Designing a nanobody against a putative thymidylate synthase

A tryptophan on a helix, with a tyrosine beside it and an arginine nearby, is the landmark of this site on a putative thymidylate synthase from Synechococcales.

The target sequence, possibly one domain of the protein: MNQRLQAESLLRVFVRGQLASFYWGQFASSLIDLGLSSDESVDVRVETNASSTRLWLTPKRGSERYVAIVHFNGSKLVCVQ

The starting binder, a nanobody of 122 residues: QVQLVESGGGLVQAGGSLRLSCAASGRTFSYSFMGWFRQAPGKERDIVAAISPTGRFTYYADSVKGRFTISRDNAKNTVYLQMNSLKPEDTAVYYCNAITFSDDDFDPYFSWGQGTQVTVSS

Computed backbone of the complex, before any changes:
Amino acid sequence: MNQRLQAESLLRVFVRGQLASFYWGQFASSLIDLGLSSDESVDVRVETNASSTRLWLTPKRGSERYVAIVHFNGSKLVCVQ
Amino acid sequence: QVQLVESGGGLVQAGGSLRLSCAASGRTFSYSFMGWFRQAPGKERDIVAAISPTGRFTYYADSVKGRFTISRDNAKNTVYLQMNSLKPEDTAVYYCNAITFSDDDFDPYFSWGQGTQVTVSS
């Protein structure tokens, strides 16, 4: 499985996990809190506050970086990848 | 869509145990986030426990931590709530809930069961 497909899969699962977590009360602060992990080929950062959560995946090889954002705009959740 | 049927409720003495089951129909169970909620008379429906599709993430309300365990068996399309050390304040109707996402978007579909009564006597 190539690096891009693996990253995109993790981003989708992250977004879905955060949507469910928000429905349960609040966004989760880490991949571990969502029961998720990444392999050692990727650096992971999660940034979360009350209205948004963001995941960065930075592969150690190459120049690509993958980002997903879930944001509550006051009426609905909005997702950007 | 997912249809949910709860079972395992009943009358039990304080300190006892019950195991609730929620049988799901539909192909999307393995992609669904599952939860247990409860509603006591005169109160709002509150989350009790939740579990991610793979089972790796669980959540518990503070009032049940250490006493209740949520689990799932994806081969059987079933989620469970093991309730130990039951107290009279655990008396409620318990509802199973599913949050399901389609592959093409992030709009969730919500499904609820009809509920199962748990009564804990002193």

Every structure and binding outcome here is computed rather than measured. Residues are numbered sequentially along each chain, not by an antibody scheme. Each round makes substitutions in the parent sequence, meaning the best design so far.

1. What do F33→M and I51→K do to the interaction? The binder's F33, in CDR1, rests against target R16, G17, A20 and W24, while I51 in CDR2 only grazes W24. The pair is predicted to loosen the interaction and is dropped. The variant has no reliable placement on the target. Losing the ring and adding a charge could each be responsible.

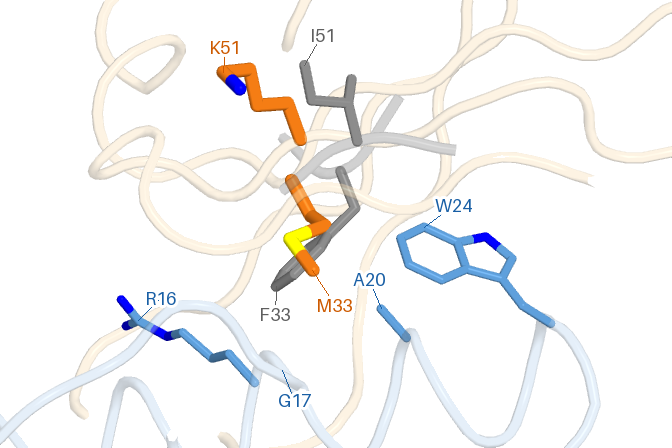
F33→M and I51→K are shown near target R16, G17, A20 and W24, with old side chains gray, new ones orange and target residues blue. Here and below, any dashes link polar atoms that lie close in one sampled model; the text goes by what most predictions agree on, which may be fewer bonds.

2. Is there any benefit from F33→E alone, which replaces that same ring between target R16 and W24? None is predicted. It is a liability, and F33 stays. No convincing complex emerges. Although glutamate can pair with arginine, it probably makes a poor cover for the nonpolar surface of A20 and W24.

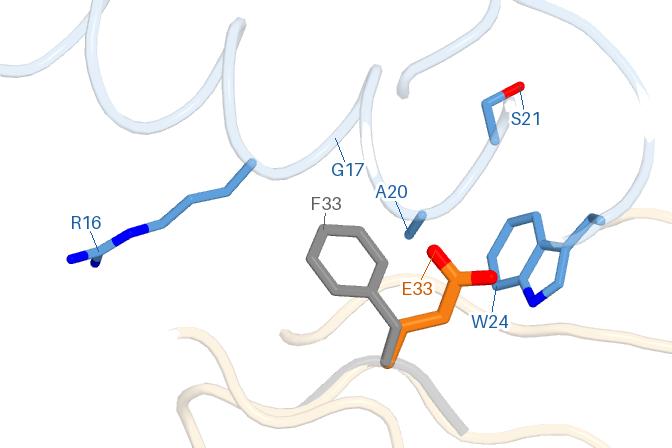
F33→E is laid onto the parent's pose beside target R16, A20 and W24.

3. Is it true that S52→G with F101→L binds more poorly than the parent sequence? S52 in CDR2 brushes target L34, and F101 in CDR3 lies against R16 and L19. Yes, predicted binding is poorer, and neither is kept. The binder's position becomes uncertain. Glycine may loosen its loop, or leucine may cover less of the helix than a ring does.

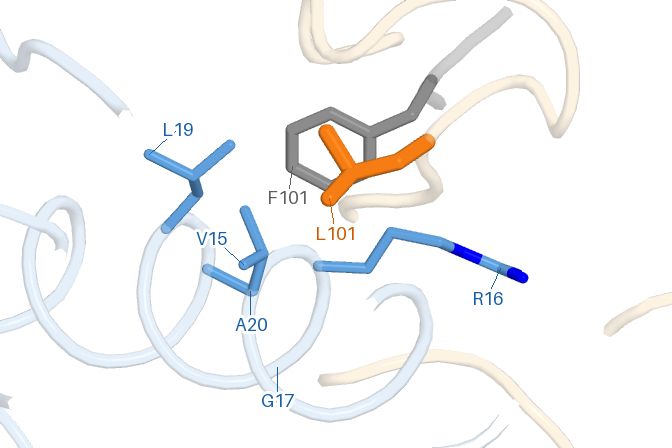
F101→L is shown with target R16, L19 and A20.

4. Is F110→L an upgrade, where the binder's CDR3 phenylalanine leans on target Y23? No, it is a predicted downgrade, so F110 remains. There is no dependable structure to inspect, but this single substitution suggests that Y23 is better met by a broad aromatic ring than by a smaller, branched hydrophobic group.

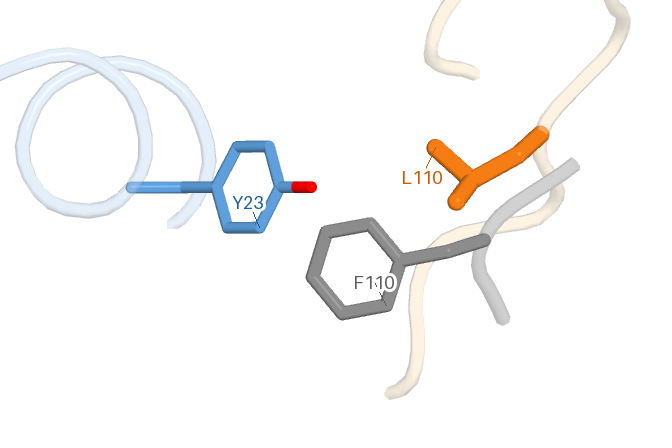
F110→L is shown next to target Y23.

5. Do F57→L, F101→L and F110→D make a poorer binder? F57 in CDR2 touches target W24, D33 and L34, F101 touches R16 and L19, and F110 touches Y23. Yes, the computed result is a poorer binder, and the parent sequence stands. Its contacts cannot be read with confidence. Removing these rings together probably strips packing from across the site.

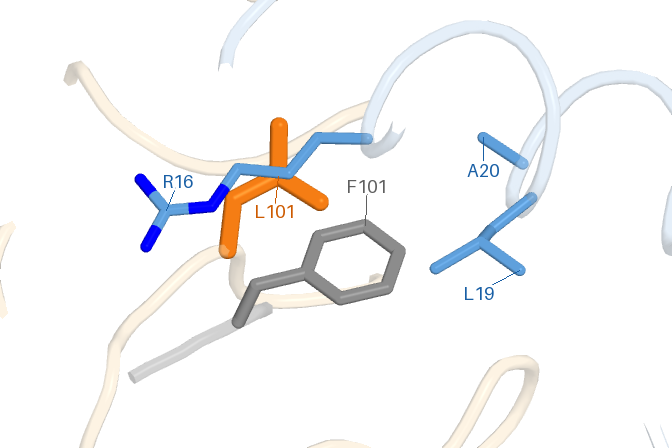
F101→L is laid onto the parent's pose near target R16, L19 and A20.

6. What happens with F57→H and F101→Q, which put polar groups in place of the binder's rings against target W24, D33 and L34 and against R16 and L19? Predicted binding gets weaker, and both are discarded. No clear binding mode is found. Polar side chains cost more to bury, which may matter beside the target's leucines.

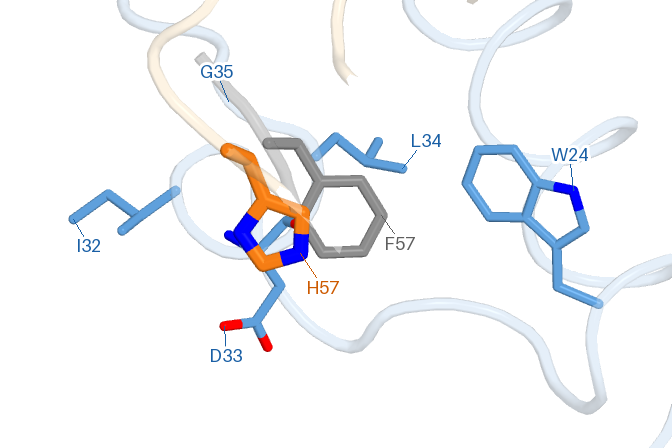
F57→H is shown with target W24, D33 and L34.

7. What does R56→H do to the interaction, given that this CDR2 arginine touches G35 in a target loop? Nothing notable: the modelled interaction holds, and the parent sequence keeps R56. The histidine makes no lasting contact with the target, so the touch on G35 seems to contribute little.

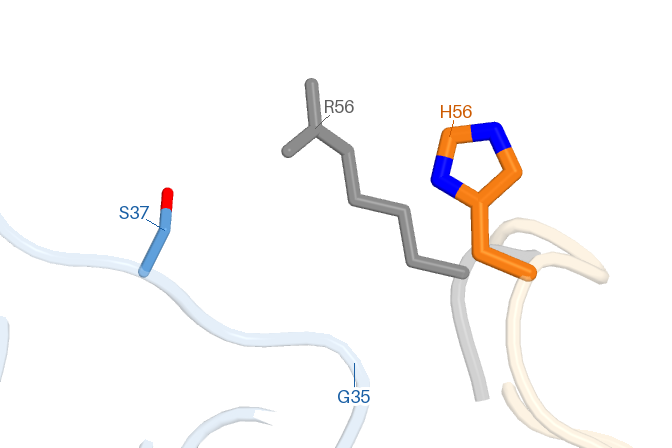
R56→H is shown near target G35 and S37.

8. Is there any benefit from I99→F, P108→I and F110→I, all in CDR3? I99 sits against target A20 and Y23, P108 has no consistent partner, and F110 meets Y23. None is predicted, and the set is rejected as a liability. The variant lacks a trustworthy placement. Crowding at 99, a changed loop shape and the missing ring at 110 are all possible causes.

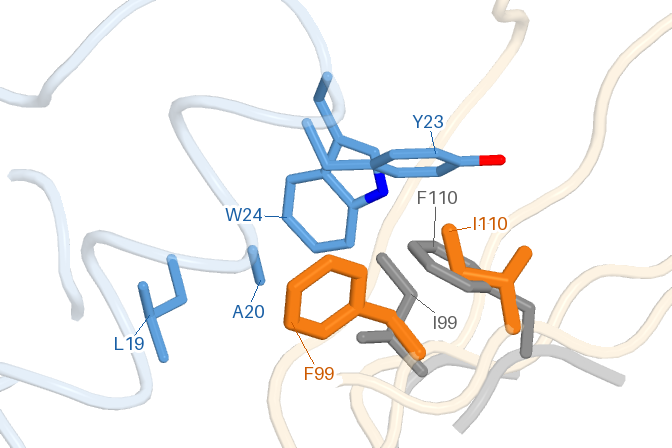
I99→F and F110→I are shown with target A20, Y23 and W24.

9. Is it true that I99→L with F101→A weakens binding? The binder's I99 touches target A20 and Y23, and F101 covers R16 and L19. Yes, it is expected to, and the parent sequence is unchanged. The bound arrangement is unresolved. Alanine removes almost the whole side chain, making it a natural suspect, but leucine's different branching cannot be excluded.

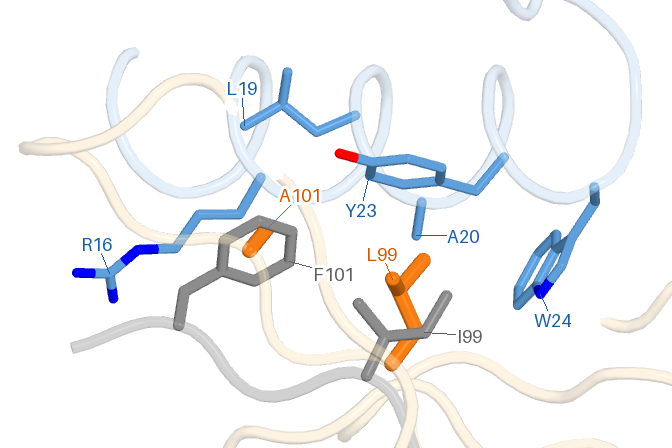
I99→L and F101→A are laid onto the parent's pose by target R16, L19, A20 and Y23.

10. Are F33→I, A50→F and R56→S an upgrade? F33 contacts target R16, G17, A20 and W24, A50 in CDR2 sits against W24, and R56 reaches G35. No, they are a predicted downgrade and are left behind. No credible complex is obtained. A ring at 50 may take space that W24 needs, and the ring at 33 is lost too.

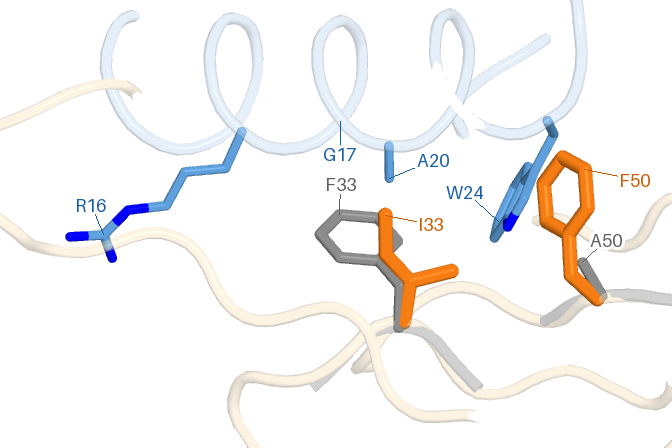
F33→I and A50→F are laid onto the parent's pose near target R16, A20 and W24.

11. Do I99→F and F106→L make a poorer binder? I99 meets target A20 and Y23, while F106 in CDR3 spreads over R12, V15, R16, L19 and C79. Yes, the prediction is a poorer binder, and neither is retained. The new contacts are uncertain. Round 8 also includes I99→F, so excess bulk there is plausible, though that substitution is not tested alone.

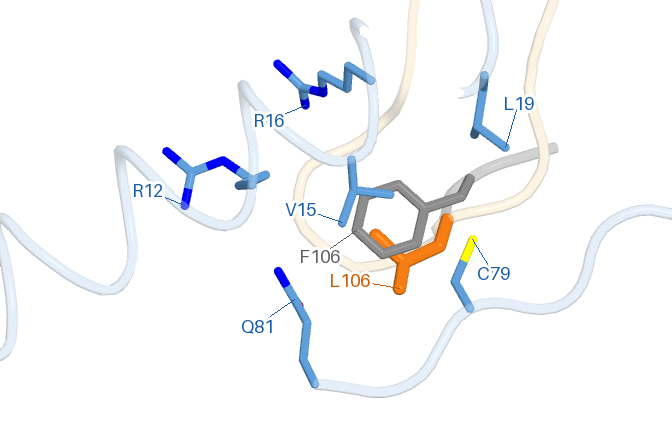
F106→L is shown with target R12, V15, R16, L19 and C79.

12. What happens with F106→N, which trades the binder's ring over target R12, V15, R16, L19 and C79 for a small amide? Predicted binding improves, and this variant becomes the parent sequence. N106 hydrogen-bonds to R16 and still touches L19, while the binder's I99 gains contact with target W24. The polar bond, perhaps with a small shift in seating, appears to outweigh the packing given up.

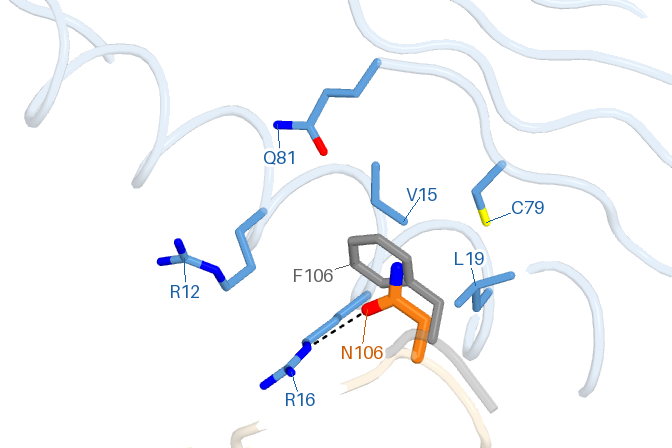
F106→N is shown with target R12, V15, R16, L19 and C79.

13. What do F57→Y, Y59→R and D105→S do to the interaction? F57 lies against target W24, D33 and L34, Y59 in CDR2 has no stable contact, and D105 in CDR3 makes a backbone hydrogen bond to R16. They are predicted to tighten it, and all are carried forward. Y57 keeps its packing and adds a hydrogen bond to target S21. R59 lies along S21 and Q26 and bonds to their backbone. S105 preserves the bond to R16, while a contact between the binder's P108 and target Y23 disappears. The new CDR2 bonds are a likely explanation, but no single substitution can be credited.

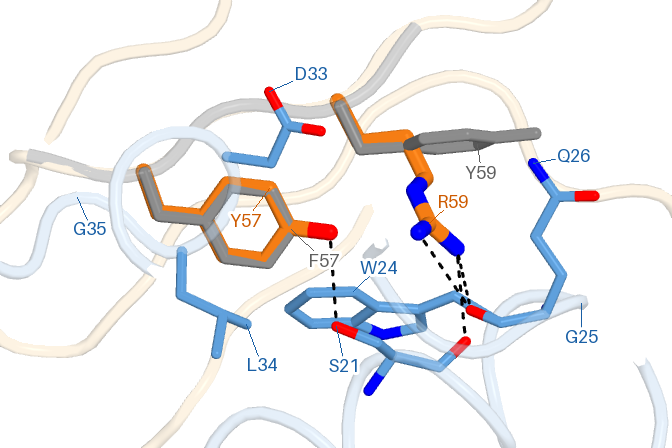
F57→Y and Y59→R are shown with target S21, W24, Q26, D33 and L34.

14. Is there any benefit from Y57→F, R59→Y and N106→F, which restore the starting residues there? Y57 bonds to target S21 and touches W24, D33 and L34, R59 bonds to the S21 and Q26 backbone, and N106 bonds to R16 and touches L19. None: the set is a computed liability and is not adopted. F106 regains its broad packing, but F57 touches only D33 and L34, and Y59 has no steady partner. The recovered nonpolar contact apparently cannot make up for the lost hydrogen bonds.

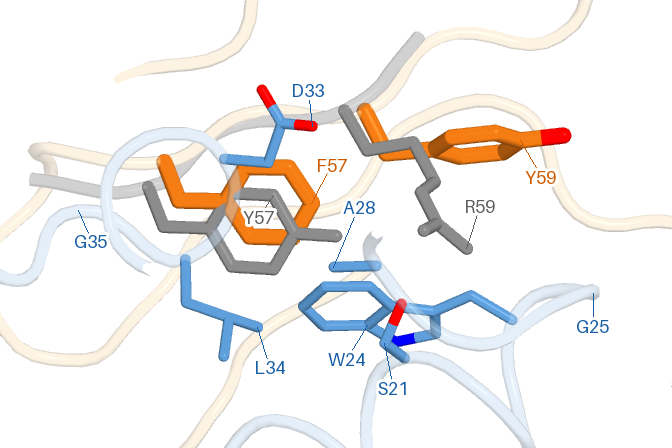
Y57→F and R59→Y are shown with target S21, W24, D33 and L34.

15. Is it true that F33→Y with Y109→S binds more poorly than the parent sequence? F33 rests on target R16, G17, A20 and W24, while Y109 in CDR3 makes no regular contact. No, it is predicted to bind more strongly, and both join the parent sequence. Y33 keeps the ring's contacts and adds a hydrogen bond to the backbone of G17, while S109 remains unengaged. The added hydroxyl is the visible candidate, although an indirect effect of S109 on the loop is possible.

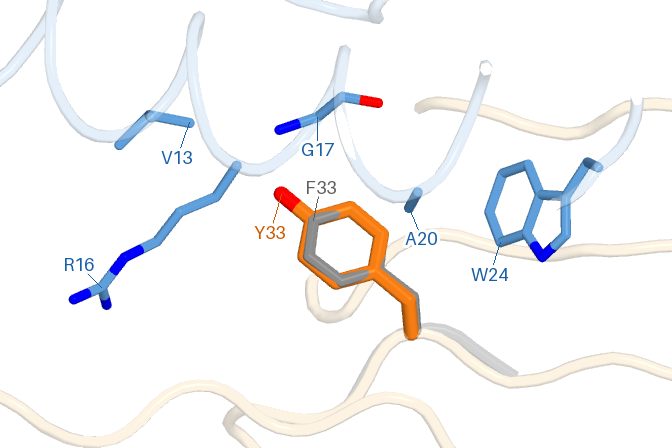
F33→Y is shown with target R16, G17, A20 and W24.

16. Are R59→Y and S102→G an upgrade? R59 bonds to the backbone of target S21 and Q26 and now also touches W24, while S102 in CDR3 makes a backbone hydrogen bond to R16. No, they are a large predicted downgrade, and the parent sequence stays. Y59 loses the arginine's contacts, whereas G102 keeps its bond. This points toward position 59, in line with round 14, though glycine's flexibility may add to the cost.

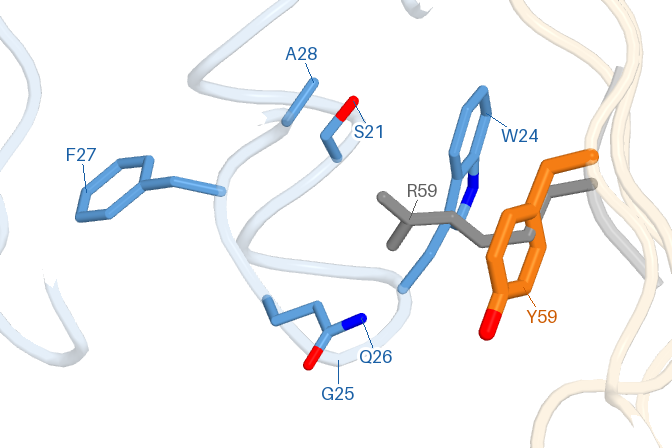
R59→Y is shown with target S21, W24 and Q26.

17. Do Y57→V, F101→L and S102→D make a poorer binder? Y57 bonds to target S21 and rests on W24, D33 and L34, F101 covers R16 and L19, and S102 bonds through its backbone to R16. Yes, a far poorer one by prediction, and it is set aside. No reliable placement remains. Valine has neither the ring nor the hydroxyl of tyrosine, and F101→L recurs from weaker variants, but their effects cannot be separated from that of the new charge.

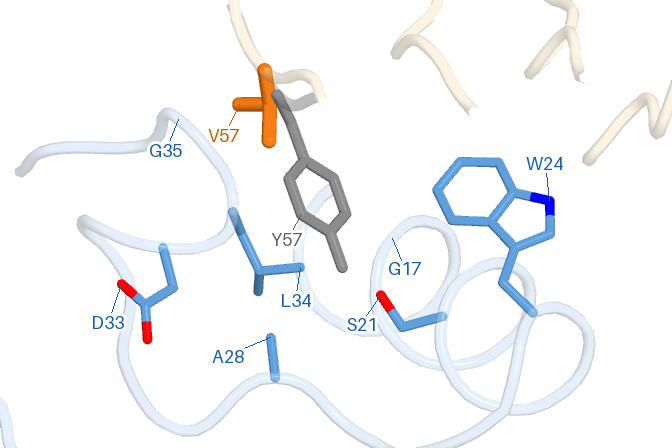
Y57→V is laid onto the parent's pose beside target S21, W24, D33 and L34.

18. What happens with Y33→K and S52→A? The binder's Y33 covers target R16, G17, A20 and W24 and bonds to the G17 backbone, while S52 lightly brushes W24. Predicted binding gets much weaker, and neither is kept. The complex is too uncertain to interpret. Lysine sacrifices the ring and would bring positive charge near R16, which plausibly matters more than the small change at 52.

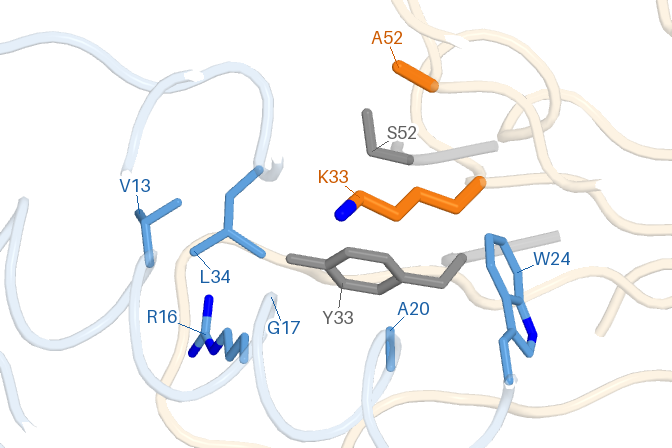
Y33→K and S52→A are shown with target R16, G17, A20 and W24.

The best design overall comes from round 15 and carries F33→Y, F57→Y, Y59→R, D105→S, F106→N and Y109→S. It is predicted to bind far better than the start, with moderate confidence in the modelled interface.

Its sequence: QVQLVESGGGLVQAGGSLRLSCAASGRTFSYSYMGWFRQAPGKERDIVAAISPTGRYTRYADSVKGRFTISRDNAKNTVYLQMNSLKPEDTAVYYCNAITFSDDSNDPSFSWGQGTQVTVSS

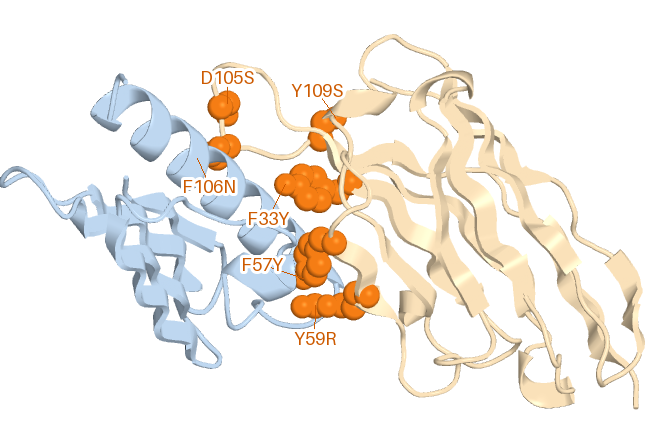
The whole final complex shows the target in pale blue and the binder in pale orange, with side chains that differ from the start as orange spheres.

The predictions favor a binder that surrounds target W24 with close packing and adds hydrogen bonds around it. The binder's Y33, I47, A50, Y57, R59 and I99 all meet that tryptophan. Tyrosine suits 33 and 57, keeping a ring while bonding to target G17 and S21, respectively. Arginine at 59 reaches the backbone of target S21 and Q26, which tyrosine there does not.

Around target R16 and L19, the favored binder has phenylalanine at 101, asparagine at 106, and backbone hydrogen bonds from 102 and 105. Target Y23 is met by the binder's F37, I99 and F110, with phenylalanine preferred over leucine at 110. Binder position 56 tolerates histidine.

The predictions argue against charge at binder position 33, against removing the rings at 33, 57, 101 or 110, and against bulky rings at 50 or 99. Apart from F33→E and F110→L, these warnings rest on combined substitutions and are less certain for any one position.